# Fitting a nanobody to an immunity protein 35 domain

The surface covered by this nanobody consisted of one face of a helix, the chain's N-terminus, and a neighbouring loop and strand, where acidic side chains flanked a patch of isoleucines. It belonged to an immunity protein 35 domain-containing protein from Chitinophagaceae.

Target sequence: MITREDAIKIADEYLKSKSEKSKYEFVLLTDAIKEFEYGWIFFYQNKKYLETGDEMHLLGGNGPIVVNKFDGSIFKLGTARKPGYYIEEYIKLMGLKD

Starting nanobody: EVQLVESGGGLVQPGGSLRLSCAASGYIFNINIMGWYRQAPGKGREFVAAILRSGYAFYADSVKGRFTISRDNSKNTVYLQMNSLRAEDTAVYYCAAREWENPLGAYWGQGTQVTVSS

Folding the sequences together gives this model.
Amino acid sequence: MITREDAIKIADEYLKSKSEKSKYEFVLLTDAIKEFEYGWIFFYQNKKYLETGDEMHLLGGNGPIVVNKFDGSIFKLGTARKPGYYIEEYIKLMGLKD
Amino acid sequence: EVQLVESGGGLVQPGGSLRLSCAASGYIFNINIMGWYRQAPGKGREFVAAILRSGYAFYADSVKGRFTISRDNSKNTVYLQMNSLRAEDTAVYYCAAREWENPLGAYWGQGTQVTVSS
Repeated sequence: MITREDAIKIADEYLKSKSEKSKYEFVLLTDAIKEFEYGWIFFYQNKKYLETGDEMHLLGGNGPIVVNKFDGSIFKLGTARKPGYYIEEYIKLMGLKD
Repeated sequence: EVQLVESGGGLVQPGGSLRLSCAASGYIFNINIMGWYRQAPGKGREFVAAILRSGYAFYADSVKGRFTISRDNSKNTVYLQMNSLRAEDTAVYYCAAREWENPLGAYWGQGTQVTVSS
């Protein structure tokens, strides 16, 4: 299994890549990392919102990402439903691959 | 289309070393992660090691401290230095390449055999 620190580096590099393709600078919410059976769930936000508190910078469609603890692969969760729904879908998908 | 060619497999005694190479060619601009998986007879394919475009490397627990992944940007080639080899490292080793946001998933090489035997 990879470490939590590996997963943070992977998620951070993904967000840097995502930021380069957009007008926003995305940053991890490191205090909100959740561990589960297959890895870690990472949340992120616009840096300007975190710095200013101005809701005009608040991201609305920033679904969390999963980093798999066994191979470091990234899976982006959807935003149309609550996060728990997509996490259950991911767990089912990983169970079928076993 | 991306093509991956592995090389460097072979027969080695326990405690020995091998260096695998994986050369990527074709439309490689969007490849952000390259790595190695392995499959032993009668077992599923398992993750070994990977390296990000930035150079950050990460490893499965079973190979940490023994294997080192590296990249040569000028040749679009990734290497796996395998030291202190054991019988349980015997497998076909596959190179893989991934794009962050490509729904097509990973590109795979054809595999190279590594056999660790007395």

All structures and effects on binding were computed, not measured, and reflect how a structure prediction model judged the interface. Residues are numbered sequentially along each chain, without an antibody numbering scheme.

In the starting design, the first incumbent, CDR2 lay against target residues D6, K9, I10 and E13. The binder's framework residues Y37 and F47 met the target loop around D71, while CDR3 reached target Y14 and I74. Each candidate was built from the incumbent, the best design so far, and compared with it.

## L52K and E101V

With L52K and E101V, predicted binding was far weaker. Binder L52 had rested against target I10 and E13, and binder E101 against target Y14. The candidate could not be placed reliably. A charge beside the target's isoleucine may have been costly, but the two substitutions could not be judged separately.

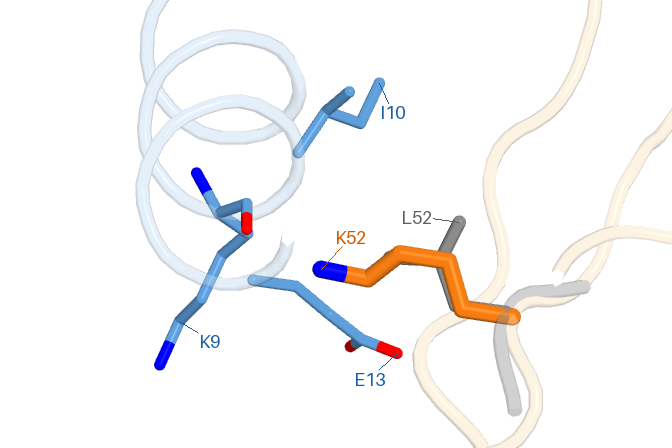
L52K laid onto the incumbent's pose, with the old side chain gray, the new one orange and target K9, I10 and E13 blue. The close-ups each come from a single predicted structure, whose polar contacts are dashed; the discussion ignores those that don't recur across predictions.

## S54R and F58G

The candidate carrying S54R and F58G scored far below the incumbent. Binder S54 had hydrogen-bonded to target E13, while the binder's F58 ring covered target I2, D6, I10 and G72. No dependable pose emerged, plausibly because glycine left that largely nonpolar patch uncovered.

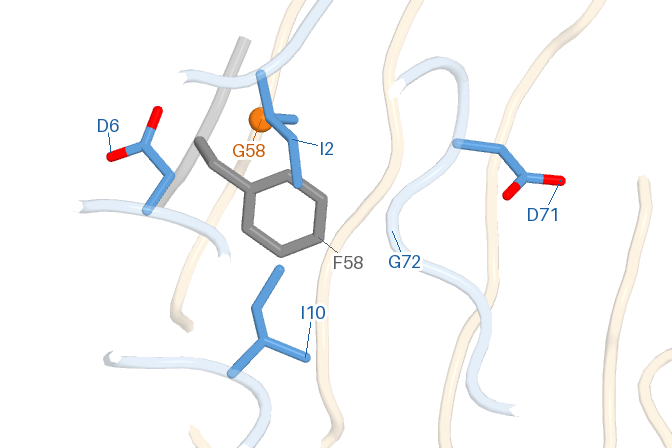
F58G beside target I2, D6, I10, D71 and G72.

## L52Y and Y59W

Predicted affinity fell sharply with L52Y and Y59W. Binder Y59 had only grazed target M1 and I2, whereas L52 sat directly on the target helix. Tyrosine may have fitted the leucine's place poorly, although the new arrangement was too uncertain to tell.

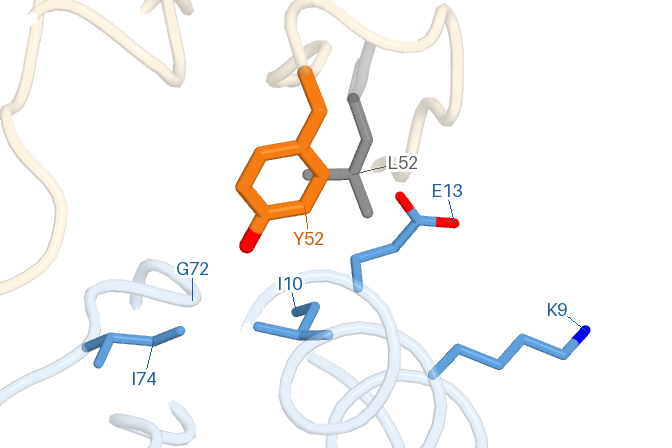
L52Y near target K9, I10, E13 and I74.

## Y56S and F58E

Together, Y56S and F58E greatly underperformed in silico. Binder Y56 had hydrogen-bonded to target D6 and lain against both D6 and K9. The new contacts were unresolved, but serine lacks tyrosine's reach, and a glutamate at binder position 58 might be repelled by target D6.

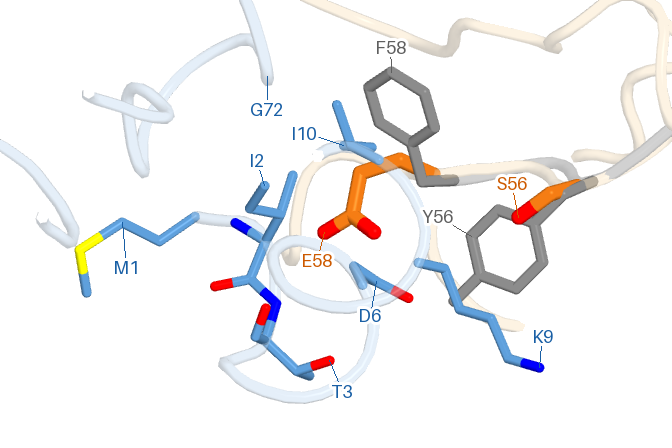
F58E and Y56S laid onto the incumbent's pose, near target I2, D6, K9 and I10.

## Y56G and F58K

Y56G with F58K left predicted binding much reduced, and the model found no convincing placement. Lysine could in principle pair with target D6, yet neither charge at binder position 58 had now made up for removing both aromatic rings. This suggested that their packing mattered more than charge matching.

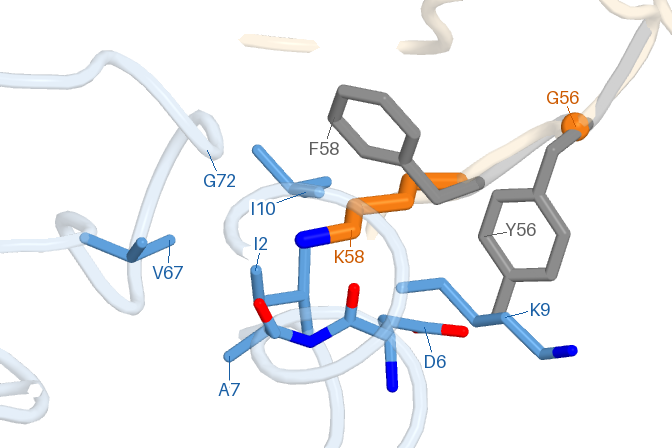
F58K and Y56G superimposed on the incumbent's pose, with target I2, D6, K9 and I10.

## L52Q and Y56I

The L52Q and Y56I candidate scored far below the incumbent, and its position was uncertain. Glutamine put a polar amide where leucine had met target I10, and isoleucine could not supply tyrosine's hydrogen bond to target D6. Either change might have been responsible.

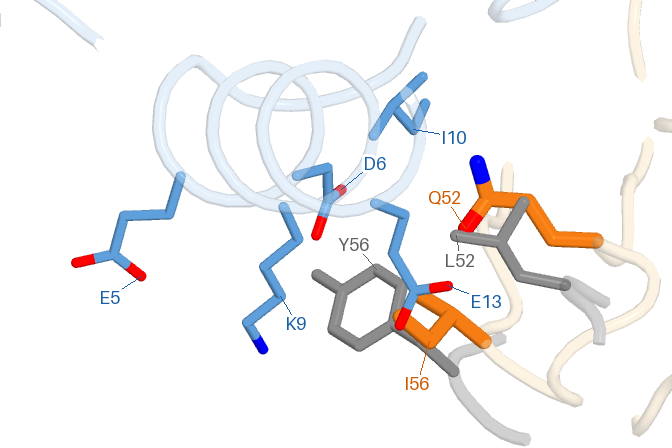
L52Q and Y56I with target D6, K9, I10 and E13.

## S54Y and Y59L

Predicted binding was weaker after S54Y and Y59L. Binder S54 had engaged target E13 through both its backbone and its hydroxyl, a close approach that a long aromatic side chain might disturb. No trustworthy pose was available to check this.

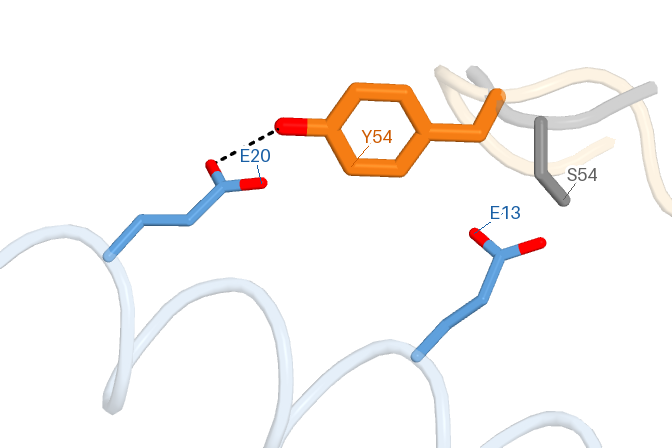
S54Y near target E13 and E20.

## S54R and W100D

S54R and W100D left predicted binding essentially unchanged, so the incumbent stayed. Binder R54 gave up serine's hydrogen bonds to target E13, but lay against that residue and formed a salt bridge with target E20. Binder D100 kept tryptophan's contact with target Y14 and lost the one with I74. Either both positions tolerated these changes, or a gain offset a loss.

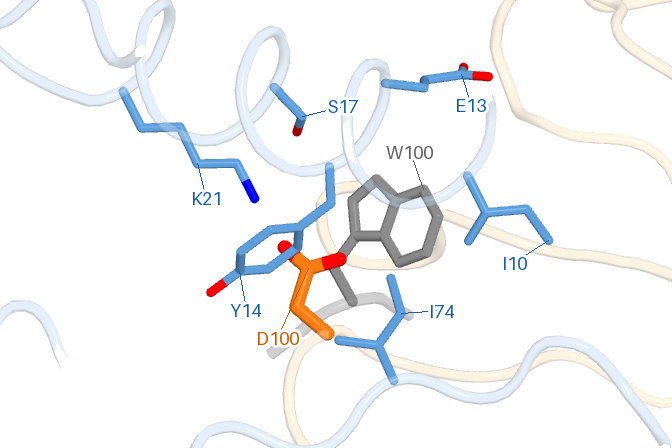
W100D among target E13, Y14, S17, K21 and I74.

## L52R and Y56W

Predicted affinity dropped steeply with L52R and Y56W. Both substitutions enlarged side chains that had already touched the target helix, and tryptophan removed the hydroxyl available to target D6. Crowding was possible, though the complex could not be modelled with confidence.

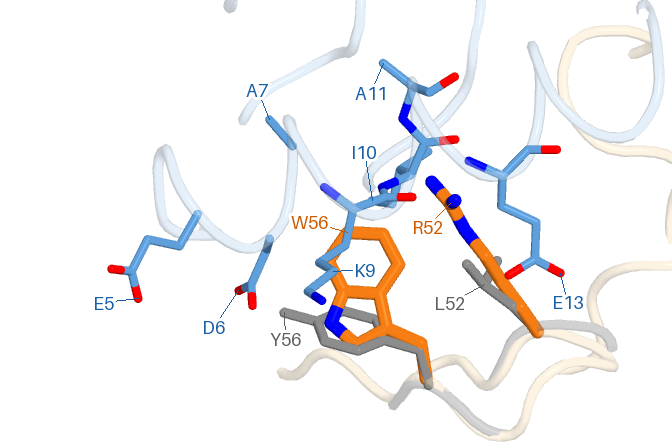
L52R and Y56W laid onto the incumbent's pose, beside target D6, K9, I10 and E13.

## L52V and Y59L

The pairing of L52V and Y59L underperformed heavily in silico and gave no reliable pose. Valine is nonpolar but shorter than leucine, so it may have fallen short of target I10 and E13. Y59L, shared with an earlier weaker candidate, could also have contributed.

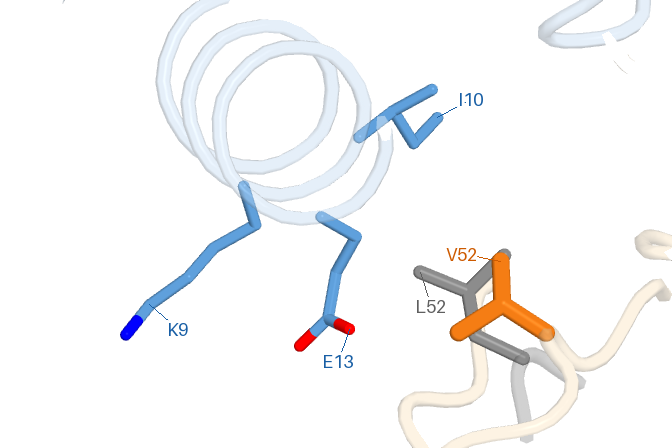
L52V next to target K9, I10 and E13.

## S54T and Y56A

With S54T and Y56A, predicted binding was greatly reduced. Threonine retained a hydroxyl that might serve target E13, whereas alanine removed the ring that had met target D6 and K9. Alanine was the larger chemical change, but the uncertain structure could not settle the cause.

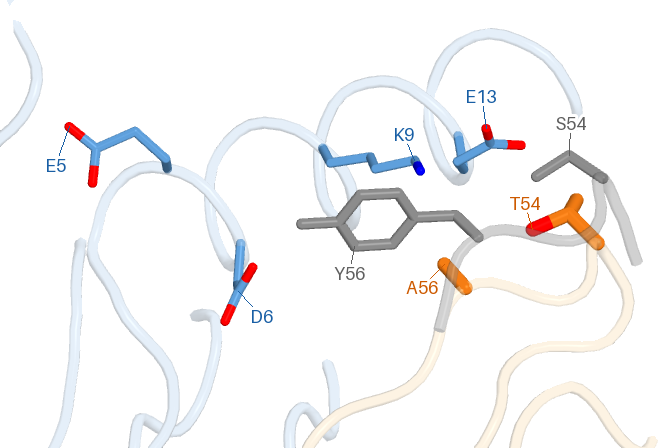
Y56A and S54T with target E5, D6, K9 and E13.

## S54T and E101R

Combining S54T with E101R also scored far below the incumbent, with no clear docking arrangement. Threonine's branch may have disturbed the bonding to target E13, or the charge reversal may have unsettled CDR3 where it had met target Y14.

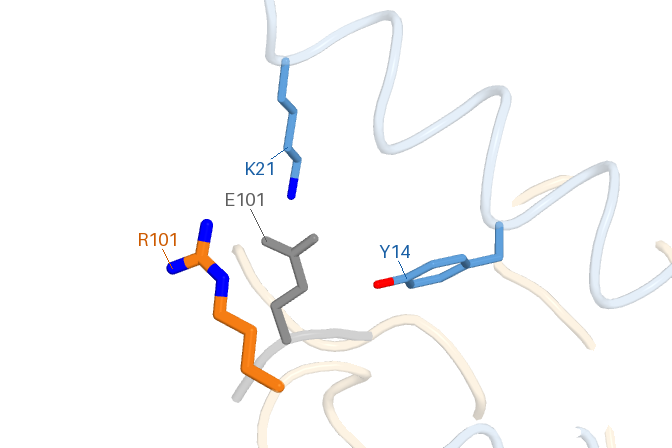
E101R near target Y14 and K21.

## R53K and L104P

Predicted binding improved with R53K and L104P, and this candidate became the incumbent. Binder K53 kept the hydrogen bond to target E13, which used the binder's backbone. Neither leucine nor proline at binder position 104 touched the target consistently, so these contacts did not explain the gain. Proline may have stiffened CDR3 in a useful shape.

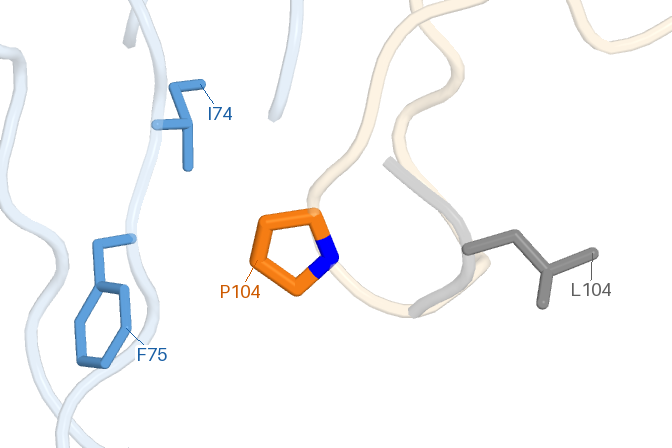
L104P near target I74 and F75, with the old binder laid onto the new pose.

## F58L and E101D

F58L and E101D made predicted binding far weaker than the new incumbent's. Binder L58 still met target D6 and I10 but no longer reached I2 or G72, and binder K53 lost its bond to target E13. Binder E101 had no persistent contact in this incumbent, while D101 formed a salt bridge with target K76. That charge pair apparently could not repay the losses.

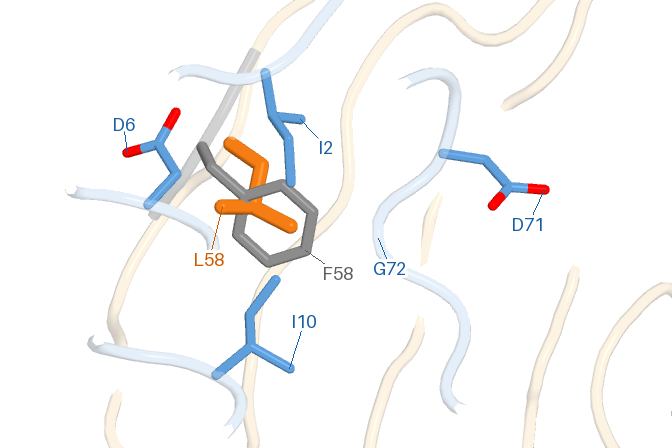
F58L beside target I2, D6, I10 and G72.

## F58W and R98Y

Predicted affinity fell a long way with F58W and R98Y. Binder W58 gained a hydrogen bond to the backbone of target D71 but left target D6. Binder R98 had formed a salt bridge with D71, which tyrosine merely brushed. Binder K53 and S54 also lost their backbone bonds to target E13, suggesting that CDR2 had shifted.

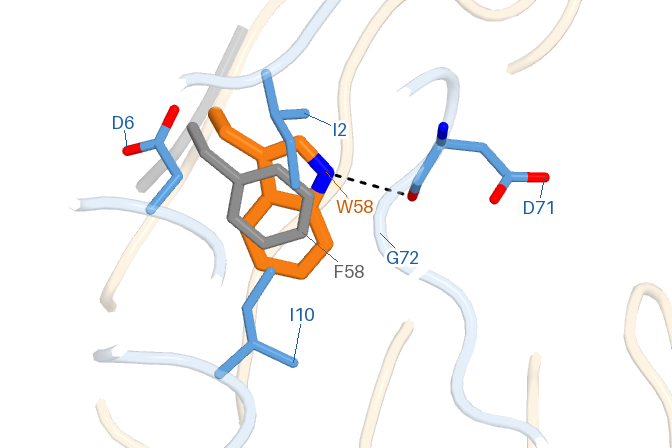
F58W among target I2, D6, I10, D71 and G72.

## I28T and I33R

The candidate with I28T and I33R outperformed the incumbent in silico and replaced it. In CDR1, I33 had scarcely reached target G72, whereas R33 hydrogen-bonded to the backbone of target D71 and G72. Arginine's long side chain ends in donors well suited to exposed loop carbonyls. Binder F58 lost its contact with G72, and binder position 28 made no lasting contact before or after. I33R was therefore the likelier contributor, though it was not tested alone.

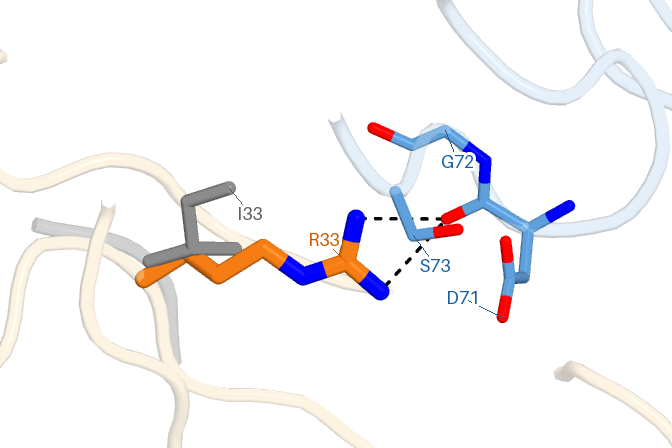
I33R beside target D71, G72 and S73.

## Y56N and Y59R

Y56N with Y59R scored below this incumbent. Binder N56 hydrogen-bonded to target E13, giving up tyrosine's bond to target D6 and its packing against D6 and K9. Binder R59 only skimmed target M1 and I2, as tyrosine had. The new bond seemed a poor exchange for the ring.

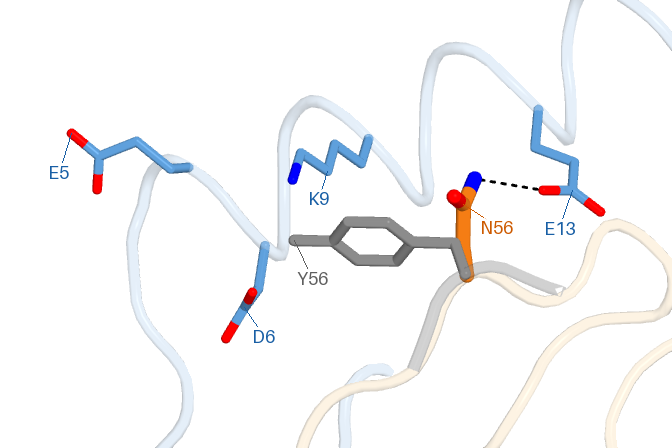
Y56N with target E5, D6, K9 and E13.

## L52F and F58Y

Predicted binding was sharply reduced by L52F and F58Y. Both positions kept their packing partners, and binder Y58 added a hydrogen bond to the backbone of target D71. Binder K64 and N102 also gained contacts with target D6 and F75, respectively. However, binder R33 lost its bond to target D71, S54 its backbone bond to target E13, and Y56 its packing on target D6. The larger side chains may have displaced their neighbours.

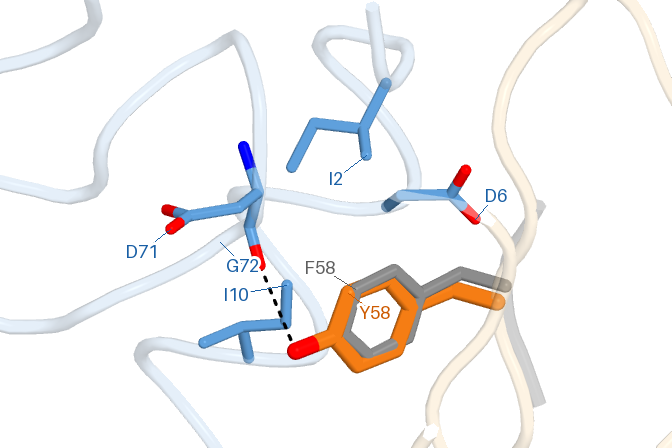
F58Y near target I2, D6, I10, D71 and G72.

## Y56N and P103Y

The Y56N and P103Y candidate underperformed by a wide margin in silico, and its pose was unreliable. Binder P103 had rested on target F75. The fall exceeded that of the previous Y56N candidate, hinting that replacing the proline added a cost in packing or loop shape.

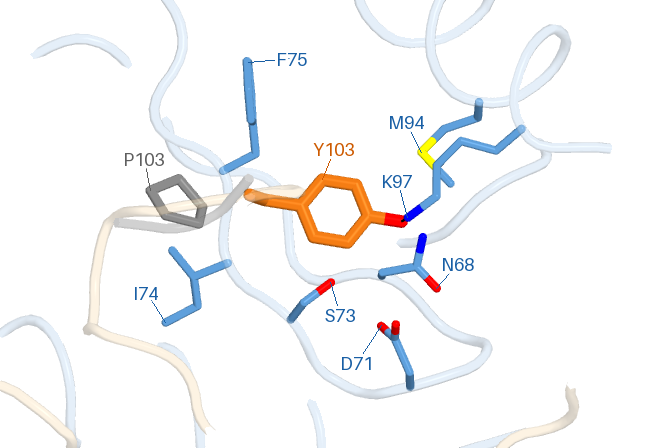
P103Y near target S73, I74 and F75.

## The final design: I28T, I33R, R53K and L104P

The best design overall carried I28T, I33R, R53K and L104P. Its predicted binding was far stronger than the starting nanobody's, and its interface was modelled with moderate confidence.

Final sequence: EVQLVESGGGLVQPGGSLRLSCAASGYTFNINRMGWYRQAPGKGREFVAAILKSGYAFYADSVKGRFTISRDNSKNTVYLQMNSLRAEDTAVYYCAAREWENPPGAYWGQGTQVTVSS

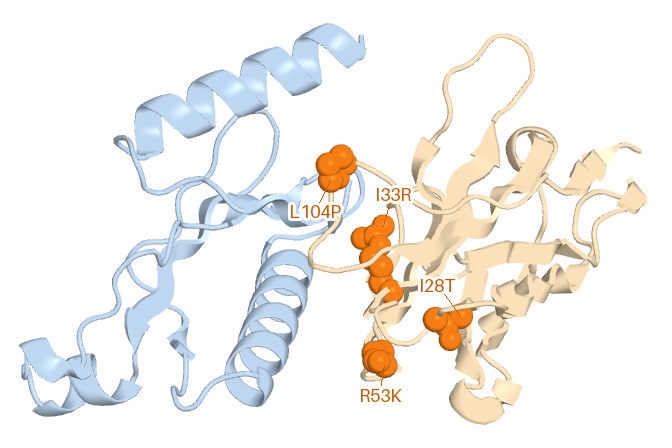
The final complex, with the target pale blue, the binder pale orange and side chains that differ from the start as orange spheres.

## What this target wants from a binder

The predictions favored a closely fitted CDR2: leucine at binder position 52 against target I10 and E13, tyrosine at 56 against target D6 and K9, and phenylalanine at 58 over target I2, D6 and I10. Every candidate that altered one of these scored lower, although substitutions always came in pairs. The binder's backbone at 53 and 54, together with the serine hydroxyl at 54, held target E13.

Around target D71 and G72, the predictions favored arginine at binder position 33 for backbone hydrogen bonds and at 98 for a salt bridge, supported by framework Y37 and F47. Binder P103 covered target F75, with the adjacent P104 possibly shaping the loop. Binder W100 lay against target E13, Y14, S17 and I74, though aspartate there was tolerated alongside S54R in the starting design.

The changes to avoid were shrinking, enlarging or charging the side chains at binder positions 52, 56 and 58. New polar contacts accompanied better predicted binding when those residues were kept and the hydrogen bonds to target E13 survived.